User: The target is a calcineurin-like phosphoesterase superfamily domain protein from Betaproteobacteria, and the site mixes greasy side chains with charges and exposed backbone. How can a 63-residue minibinder cover the nonpolar parts without stranding polar groups away from water?

Target sequence: MNTDLVDSTTDDSLADPGRSCPLHYRYGAAALADTRADLTTDTLYVVGGLYGNRPALDALEHLFARERGDARLMFNGDFHWFDIDPARFGDVQRRVLAHDAIAGNVEAELADGSGDAGCGCSYPDDVPQALVDRSNLIHSQLSRTARHDPHWRGELAALDFWRAVRIGDARVGVVHGDADSLAGWSFDARALQDAAHRARHLEQFRRAQCDVFASSHTCLPALKRFDDQAIINNGAAGMPNFRDRLCGVISRIALTPSPHPVLYGTRVGALHVDALALDYDPAAWRTEFTTQWPDGTAAALNYRDRIDHGPGWTLEEAAA

Starting binder: MRLRFFFFFFFSDDFFRDFFRAFLDYLREKNGGDSDFSRGDYTDEEFYEFMNKNYFDFFYPAR

Folding the sequences together gives this model.
């Protein structure tokens, strides 16, 4: 982890909680080229944005248990968000940390505890301030929950900001936001569809020496193929990702075809790079959500509509 | 459309449609009701100001 302190940087970006990007989030794509800590597996599930959705975690455990052979489940940050009840928080953290995990901005700011960066979301300037303010309030309440057990913040502080995984002859860079920063936005669907960003993405692959980036953070799923590479963003495991379907999305990157139905996918050499639906019980989740976030609360105002109805996103848009 | 993307992070398509329709009605009233507005006839600043002032009142009209 970068040892720079927030206060030592005196960056104007740190005066704007929820929008500013803490400097220590910026590891740079070249950091991923260090192979000394590479994990190795035949099948990798990358699961960002669980957001404390225990019904989704239940569905994920069942789905993953059907894999045969050498498989790993990696939580790609933001596995806490809505789980402000301490018993639920503890349950989620214990079950997540039984597998591989990296920090998202949520976990990094829970571990830090200063509150200076708010949620650490690094929201782009076109997100209205009321929504940013409510995300900072959500994280503030979650931070109080995280203090209920002194071990929880310590466990979160120990998480890496990225991991690299070798699958056959290929390398997968698992990053929360993008290849340069924990909460970076260059892998959101908008940036992936913009031809002006292609040169930057190709340079990120070159510097990281990765064939696939698996990302999360931006909360809408996308897949972009380059000639010999791909970027797959799972969107959210713990919230709906599409109109007309109340499912999470997870990424599967493997040497074998998926044993589960595939929403969309591509091939990168020998790899299958697939988006899978995570069909959690929406009524069970709605009950847990409303117990913790009744009408009028920050999370209800920001998220209840998406949780109940799904966003206006489609499979065609995600795979474009 | 670019303005639509951030609503996807938080809200349904129906929510966006209703909110954006209210925004266009606001712009028409502001311009005397006799405007042939299209989705490109406003600034992002105008949309931001409407959104920040009216989001809560539009969908939660009484506390």

Expert: It starts by laying a phenylalanine-rich first helix across the site, with its third helix alongside. All structures and binding outcomes here are computed predictions, not measurements. Residues numbered above 100 are the target's, and the rest are the binder's.

User: Binder F8 rests on target L220, G312 and W313, and F10 sits among Y123, V127, L131, N302 and Y303. Does F8Q/F10T make a better or a worse binder?

Expert: A worse one, by prediction, and the variant has no reliable pose. Replacing both rings with polar groups probably sacrifices nonpolar burial, though the mutations cannot be judged separately.

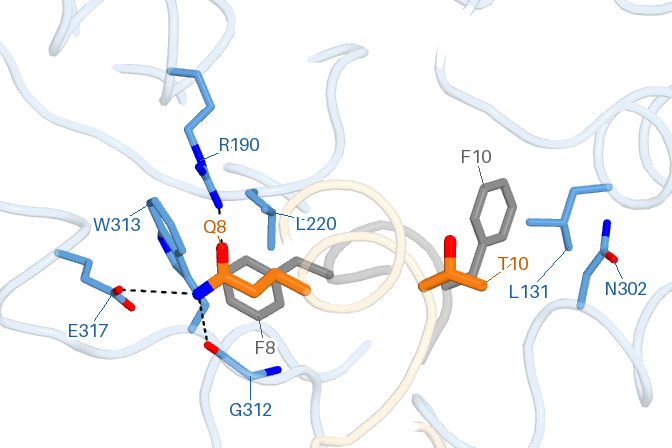
F8Q/F10T near target L131, L220, N302 and W313, with old side chains gray, new ones orange and target residues blue. In every panel, a dashed line is a polar contact in that particular model; the text counts only contacts that most of the models share.

User: F9 lies against target W185 and L220, while Y48 touches D125 and D126. How does F9K/Y48H affect the thermodynamic favourability of binding?

Expert: It is predicted to go up, so this becomes the parent sequence. K9 retains those contacts and adds a salt bridge to target D188. H48 keeps tyrosine's hydrogen bond to the D126 backbone but leaves D125. Either mutation could be responsible.

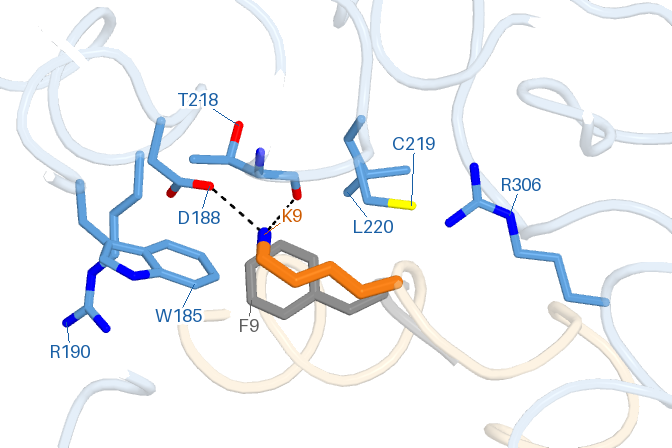
F9K beside target W185, D188 and L220.

User: L3 has no lasting contact with the target. If the L3F variant were built, would it outbind the parent sequence?

Expert: Probably not; they are predicted to be even, and L3 stays. The ring finds no steady partner either, which likely explains the tie.

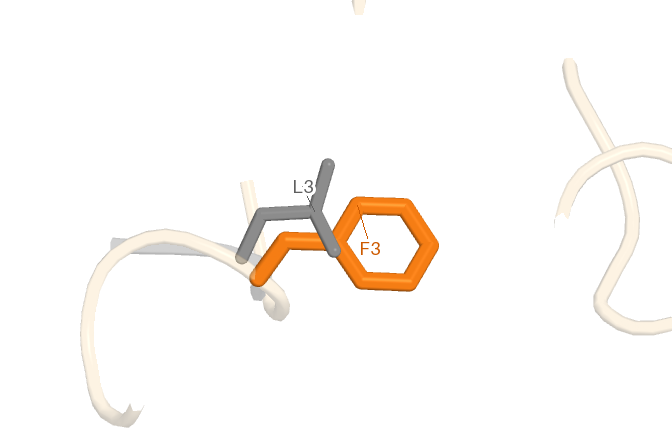
L3F, with no target residue near enough to draw.

User: F59, in the third helix, also lacks a steady partner. Should F59L go into affinity maturation?

Expert: It is optional, since predicted binding is similar, and the parent keeps F59. Leucine reaches target L301, and binder Y55 gains a hydrogen bond to R134, but these bring no evident benefit.

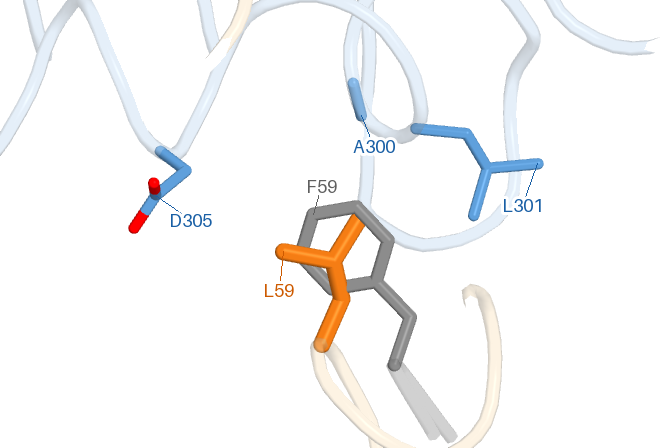
F59L near target A300, L301 and D305.

User: M51, in the same helix, leans on target P128. Is the binder better or worse with M51F?

Expert: Better in the predictions, and F51 is carried forward. It keeps P128 and also reaches L131. A broad, rigid ring plausibly covers this nonpolar patch more fully than flexible methionine.

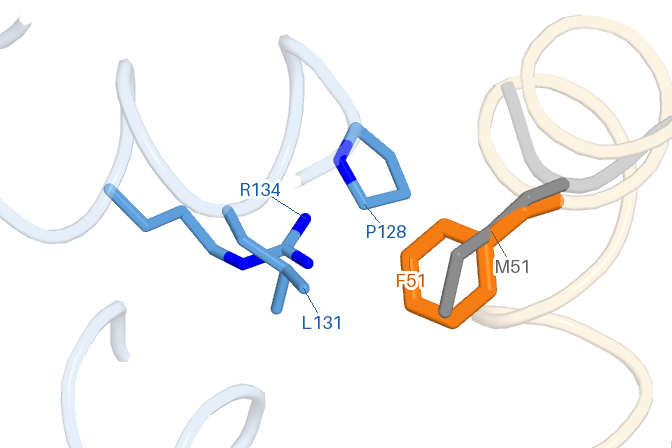
M51F beside target P128, L131 and R134.

User: D44, earlier in that helix, makes no consistent contact. What does D44Q do to the favourability of binding?

Expert: Computed favourability rises, and Q44 joins the parent sequence. It hydrogen-bonds to the backbone of target D125 and lies against D126. A neutral amide likely suits this acidic loop because it can donate a hydrogen bond where aspartate would be repelled.

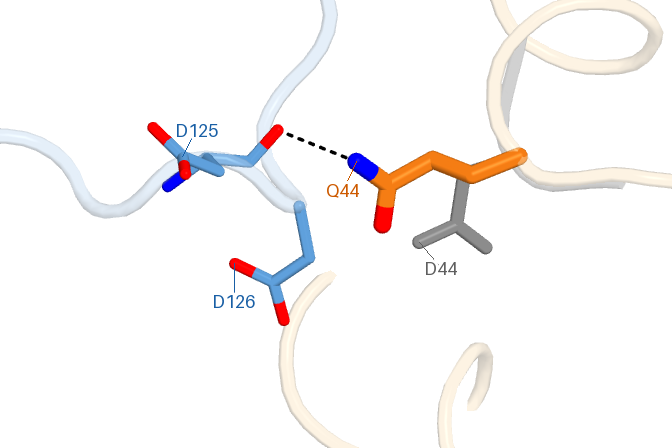
D44Q next to target D125 and D126.

User: K9 pairs with target D188, S12 hydrogen-bonds to D305, Y55 touches R134 and L301, and F56 meets L301. Would K9M/S12K/Y55Q/F56L beat the parent sequence?

Expert: Probably not; it is predicted to fall far short, with no dependable pose, and is dropped. Losing the compact serine at D305 or the tyrosine ring could be costly, but the combination hides which mutation matters.

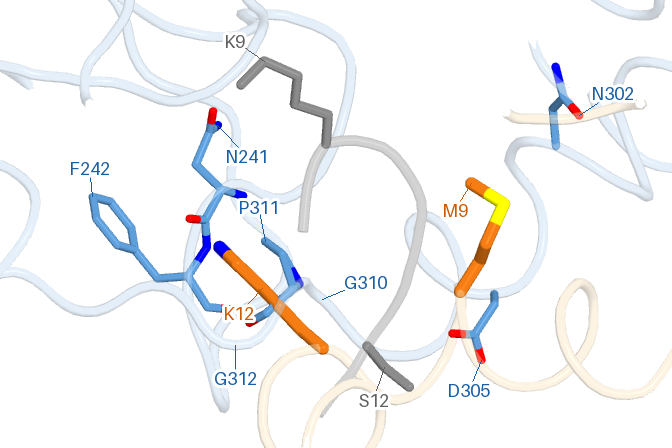
K9M and S12K from the variant overlaid on the parent's pose, near target N302, D305 and P311.

User: R2 only grazes target R190, while F10 nestles among Y123, L131, N302 and Y303. Does R2E/F10Y belong in affinity maturation?

Expert: No; it is predicted to undermine binding severely. E2 remains marginal. Y10 adds a hydrogen bond to Y123, but binder F8 loses P311 and its backbone bond to R306, and F6 loses D126. The extra hydroxyl may nudge the helix out of place, although R2E could contribute.

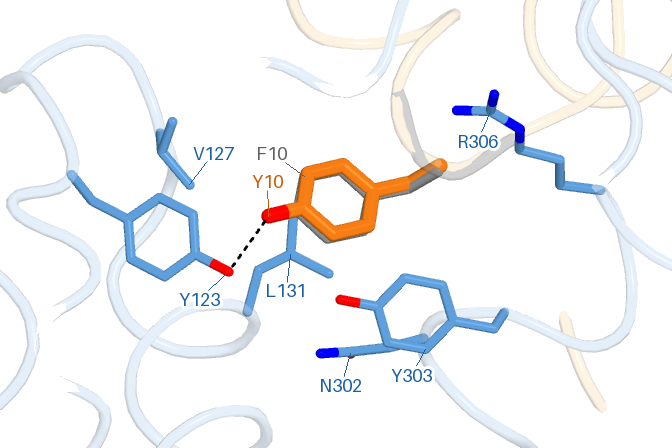
F10Y among target Y123, L131, N302 and Y303.

User: F8 now covers target L220, P311 and G312, with that backbone bond to R306. Does F8K alone give a better or worse binder?

Expert: A worse one as modelled, so F8 stays. K8 reaches W313 and forms a salt bridge with E317, but gives up L220, P311 and R306. Binder R4 also loses its own bridge to E317, so lysine seems to sacrifice packing merely to take over an existing charge pair.

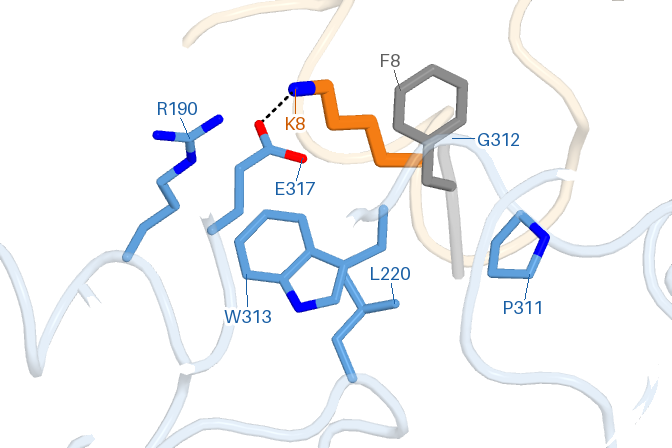
F8K near target L220, W313 and E317.

User: With F8 on target L220 and F10 against L131 and Y303, how does F8Y/F10H change the favourability of binding?

Expert: It drops sharply in the predictions, and no convincing pose emerges. Both replacements are aromatic but more polar, which suggests that a ring alone is insufficient in at least one position. The parent is unchanged.

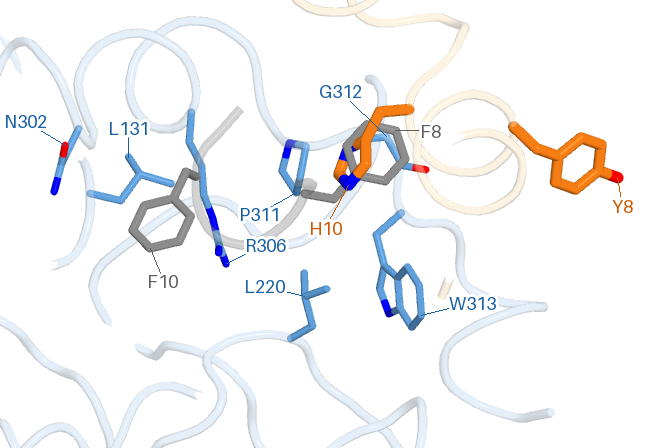
F8Y/F10H overlaid on the parent's pose, near target L131, L220, N302 and W313.

User: R4 bonds to target E317 and the G312 backbone, despite the like charge of nearby R243. H48 touches D126 and P128. If built, would R4N/H48Y outdo the parent sequence?

Expert: Probably not; predicted binding is far weaker and the pose is uncertain, so both residues stay. Asparagine cannot replace arginine's reach or charge, and tyrosine may fit less well at 48. Neither effect is isolated.

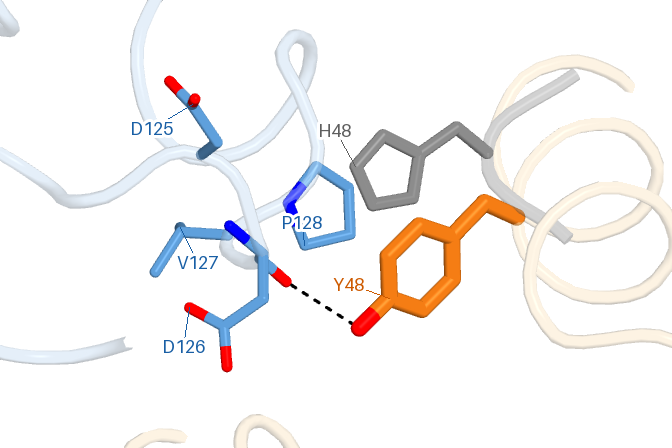
H48Y beside target D125, D126 and P128.

User: F8 spans target L220, P311 and G312, and N52 hydrogen-bonds to the A130 backbone. Should F8A/N52D be taken into maturation?

Expert: No; it is expected to weaken binding greatly. D52 preserves the A130 bond, whereas A8 holds on to L220 alone and loses the R306 backbone bond. The likelier culprit is alanine, whose methyl group leaves much of the patch uncovered.

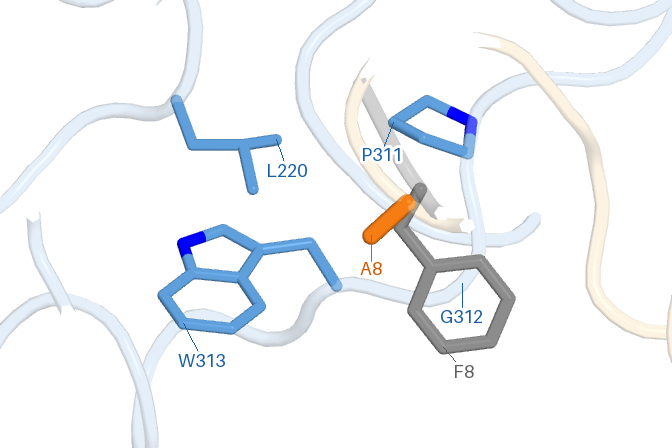
F8A near target L220, P311, G312 and W313.

User: K9 lies along target W185, T218 and L220 and pairs with D188. Is K9M by itself better or worse?

Expert: Neither; predicted binding is comparable, and the parent keeps K9. Methionine loses the salt bridge and T218, gains Y123, and retains W185, L220 and the backbone bond to R306. The charge appears dispensable when a long side chain still supplies the packing.

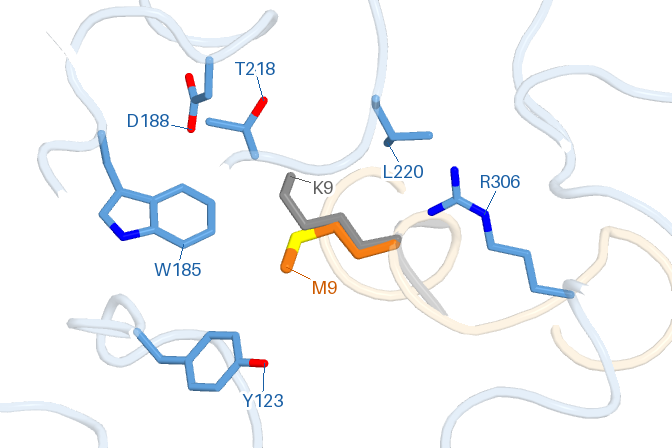
K9M among target Y123, W185, D188 and L220.

User: F8 sits on target L220 and P311, K9 pairs with D188, loop residue G40 has no steady partner, and F59 now touches L301 and D305. How does F8K/K9M/G40D/F59L affect the favourability of binding?

Expert: It is computed to increase, and all four mutations enter the parent sequence. K8 again takes E317 from R4, and it hydrogen-bonds to the G312 backbone, although it lies near positive R243. M9 covers W185 and L220, binder F5 also reaches L220, L59 keeps L301, and D40 stays clear of the target.

The contacts do not readily explain the gain, since F8K alone scores worse and K9M and F59L each look neutral. Perhaps lysine at 8 is easier to accommodate without another at 9, or G40D helps indirectly.

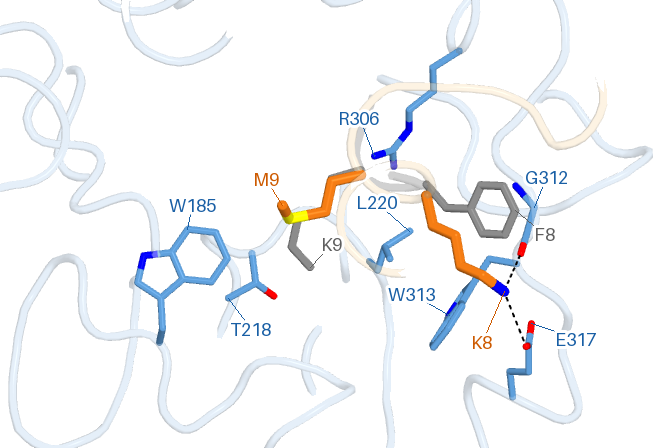
F8K and K9M near target W185, L220, W313 and E317.

User: D34 sits in a loop without regular target contact. Would a D34N variant bind better than the parent sequence?

Expert: Probably not; the predictions put them level, and D34 remains. Asparagine makes no steady contact either, so the charge here seems to matter little.

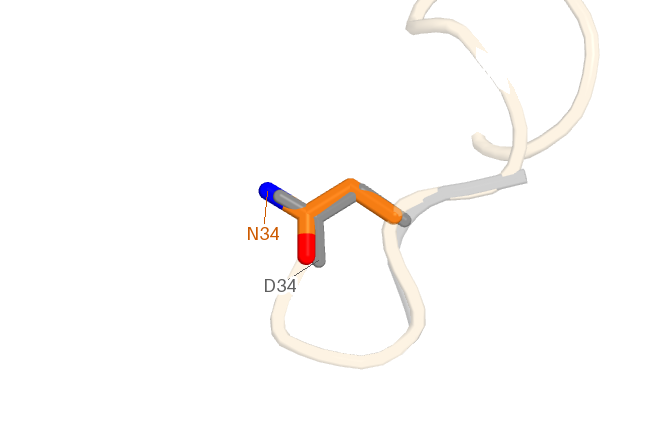
D34N, with no target residue within drawing range.

User: K8 touches target G312 and W313 and pairs with E317, while F56 rests on L301. Should K8L/F56V go into affinity maturation?

Expert: Yes; it is predicted to boost binding and becomes the parent sequence. L8 covers L220, P311, G312 and W313 and restores the R306 backbone bond. Binder R4 regains E317 and its bond to G312, and V56 still meets L301. Leucine plausibly fills the patch while leaving the acid to arginine, though F56V may share the credit.

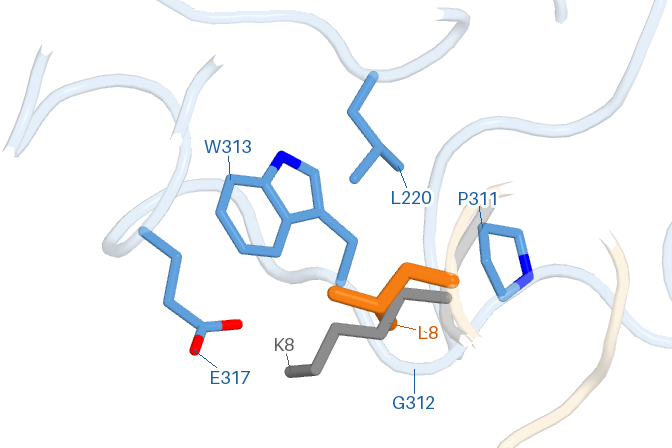
K8L among target L220, P311, W313 and E317.

User: L3 still lacks a partner, and N52 lies against target A130, bonded to its backbone. Does L3F/N52D make the binder better or worse?

Expert: Neither; modelled binding is about the same, so the parent stands. F3 only brushes D126, and D52 keeps the A130 contacts. This tolerance supports the inference that alanine causes the loss in F8A/N52D.

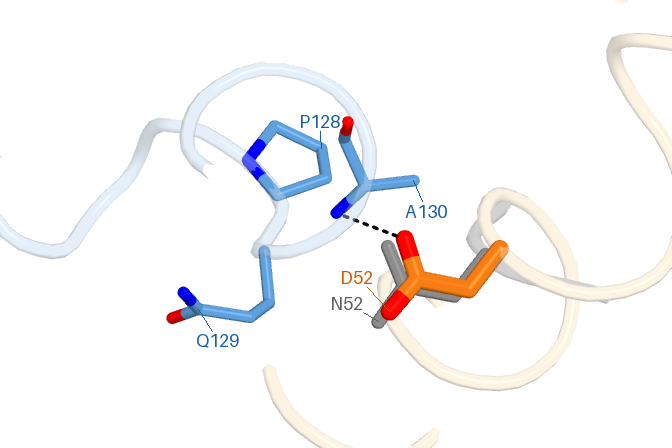
N52D beside target P128, Q129 and A130.

User: Which design comes out best overall?

Expert: The one carrying F8L/F9M/G40D/D44Q/Y48H/M51F/F56V/F59L. It is predicted to bind far better than the start, with a confidently modelled interface.

Final binder: MRLRFFFLMFFSDDFFRDFFRAFLDYLREKNGGDSDFSRDDYTQEEFHEFFNKNYVDFLYPAR

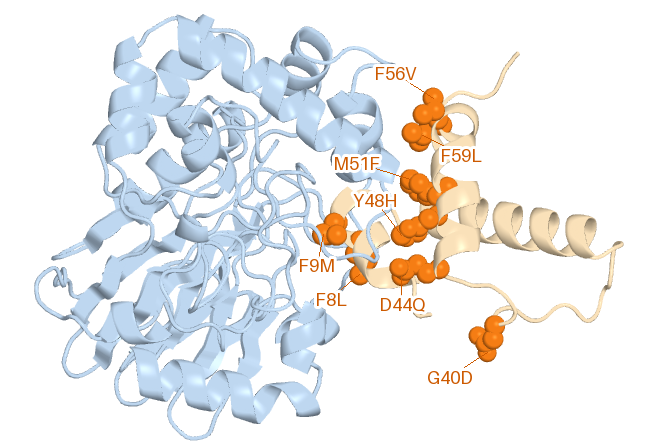
The final complex, with the target pale blue, the binder pale orange and side chains that differ from the start as orange spheres.

User: What does this target want from a binder?

Expert: The predictions favor a nonpolar core on the first helix: leucine at 8 over target L220, P311 and W313, a long side chain such as methionine or lysine at 9 against W185, and phenylalanine at 10 among Y123, L131 and Y303. The third helix extends that cover with F51 on P128 and L131, Y55 beside R134, and nonpolar residues at 56 and 59 on L301.

Around the core, they favor neutral hydrogen-bonding groups, Q44 and H48, facing the acidic D125 and D126 loop. R4 pairs with E317, S12 with D305 and D13 with R243, though none of these three is tested alone.

They argue against aspartate at 44, a tiny side chain at 8 and polar replacements at 10, with the last two inferred from combined mutations. Lysine at 8 depends on its context, and the changes at 3 and 34 offer no predicted gain. An added salt bridge or hydrogen bond seems a poor bargain if it disturbs the core's packing.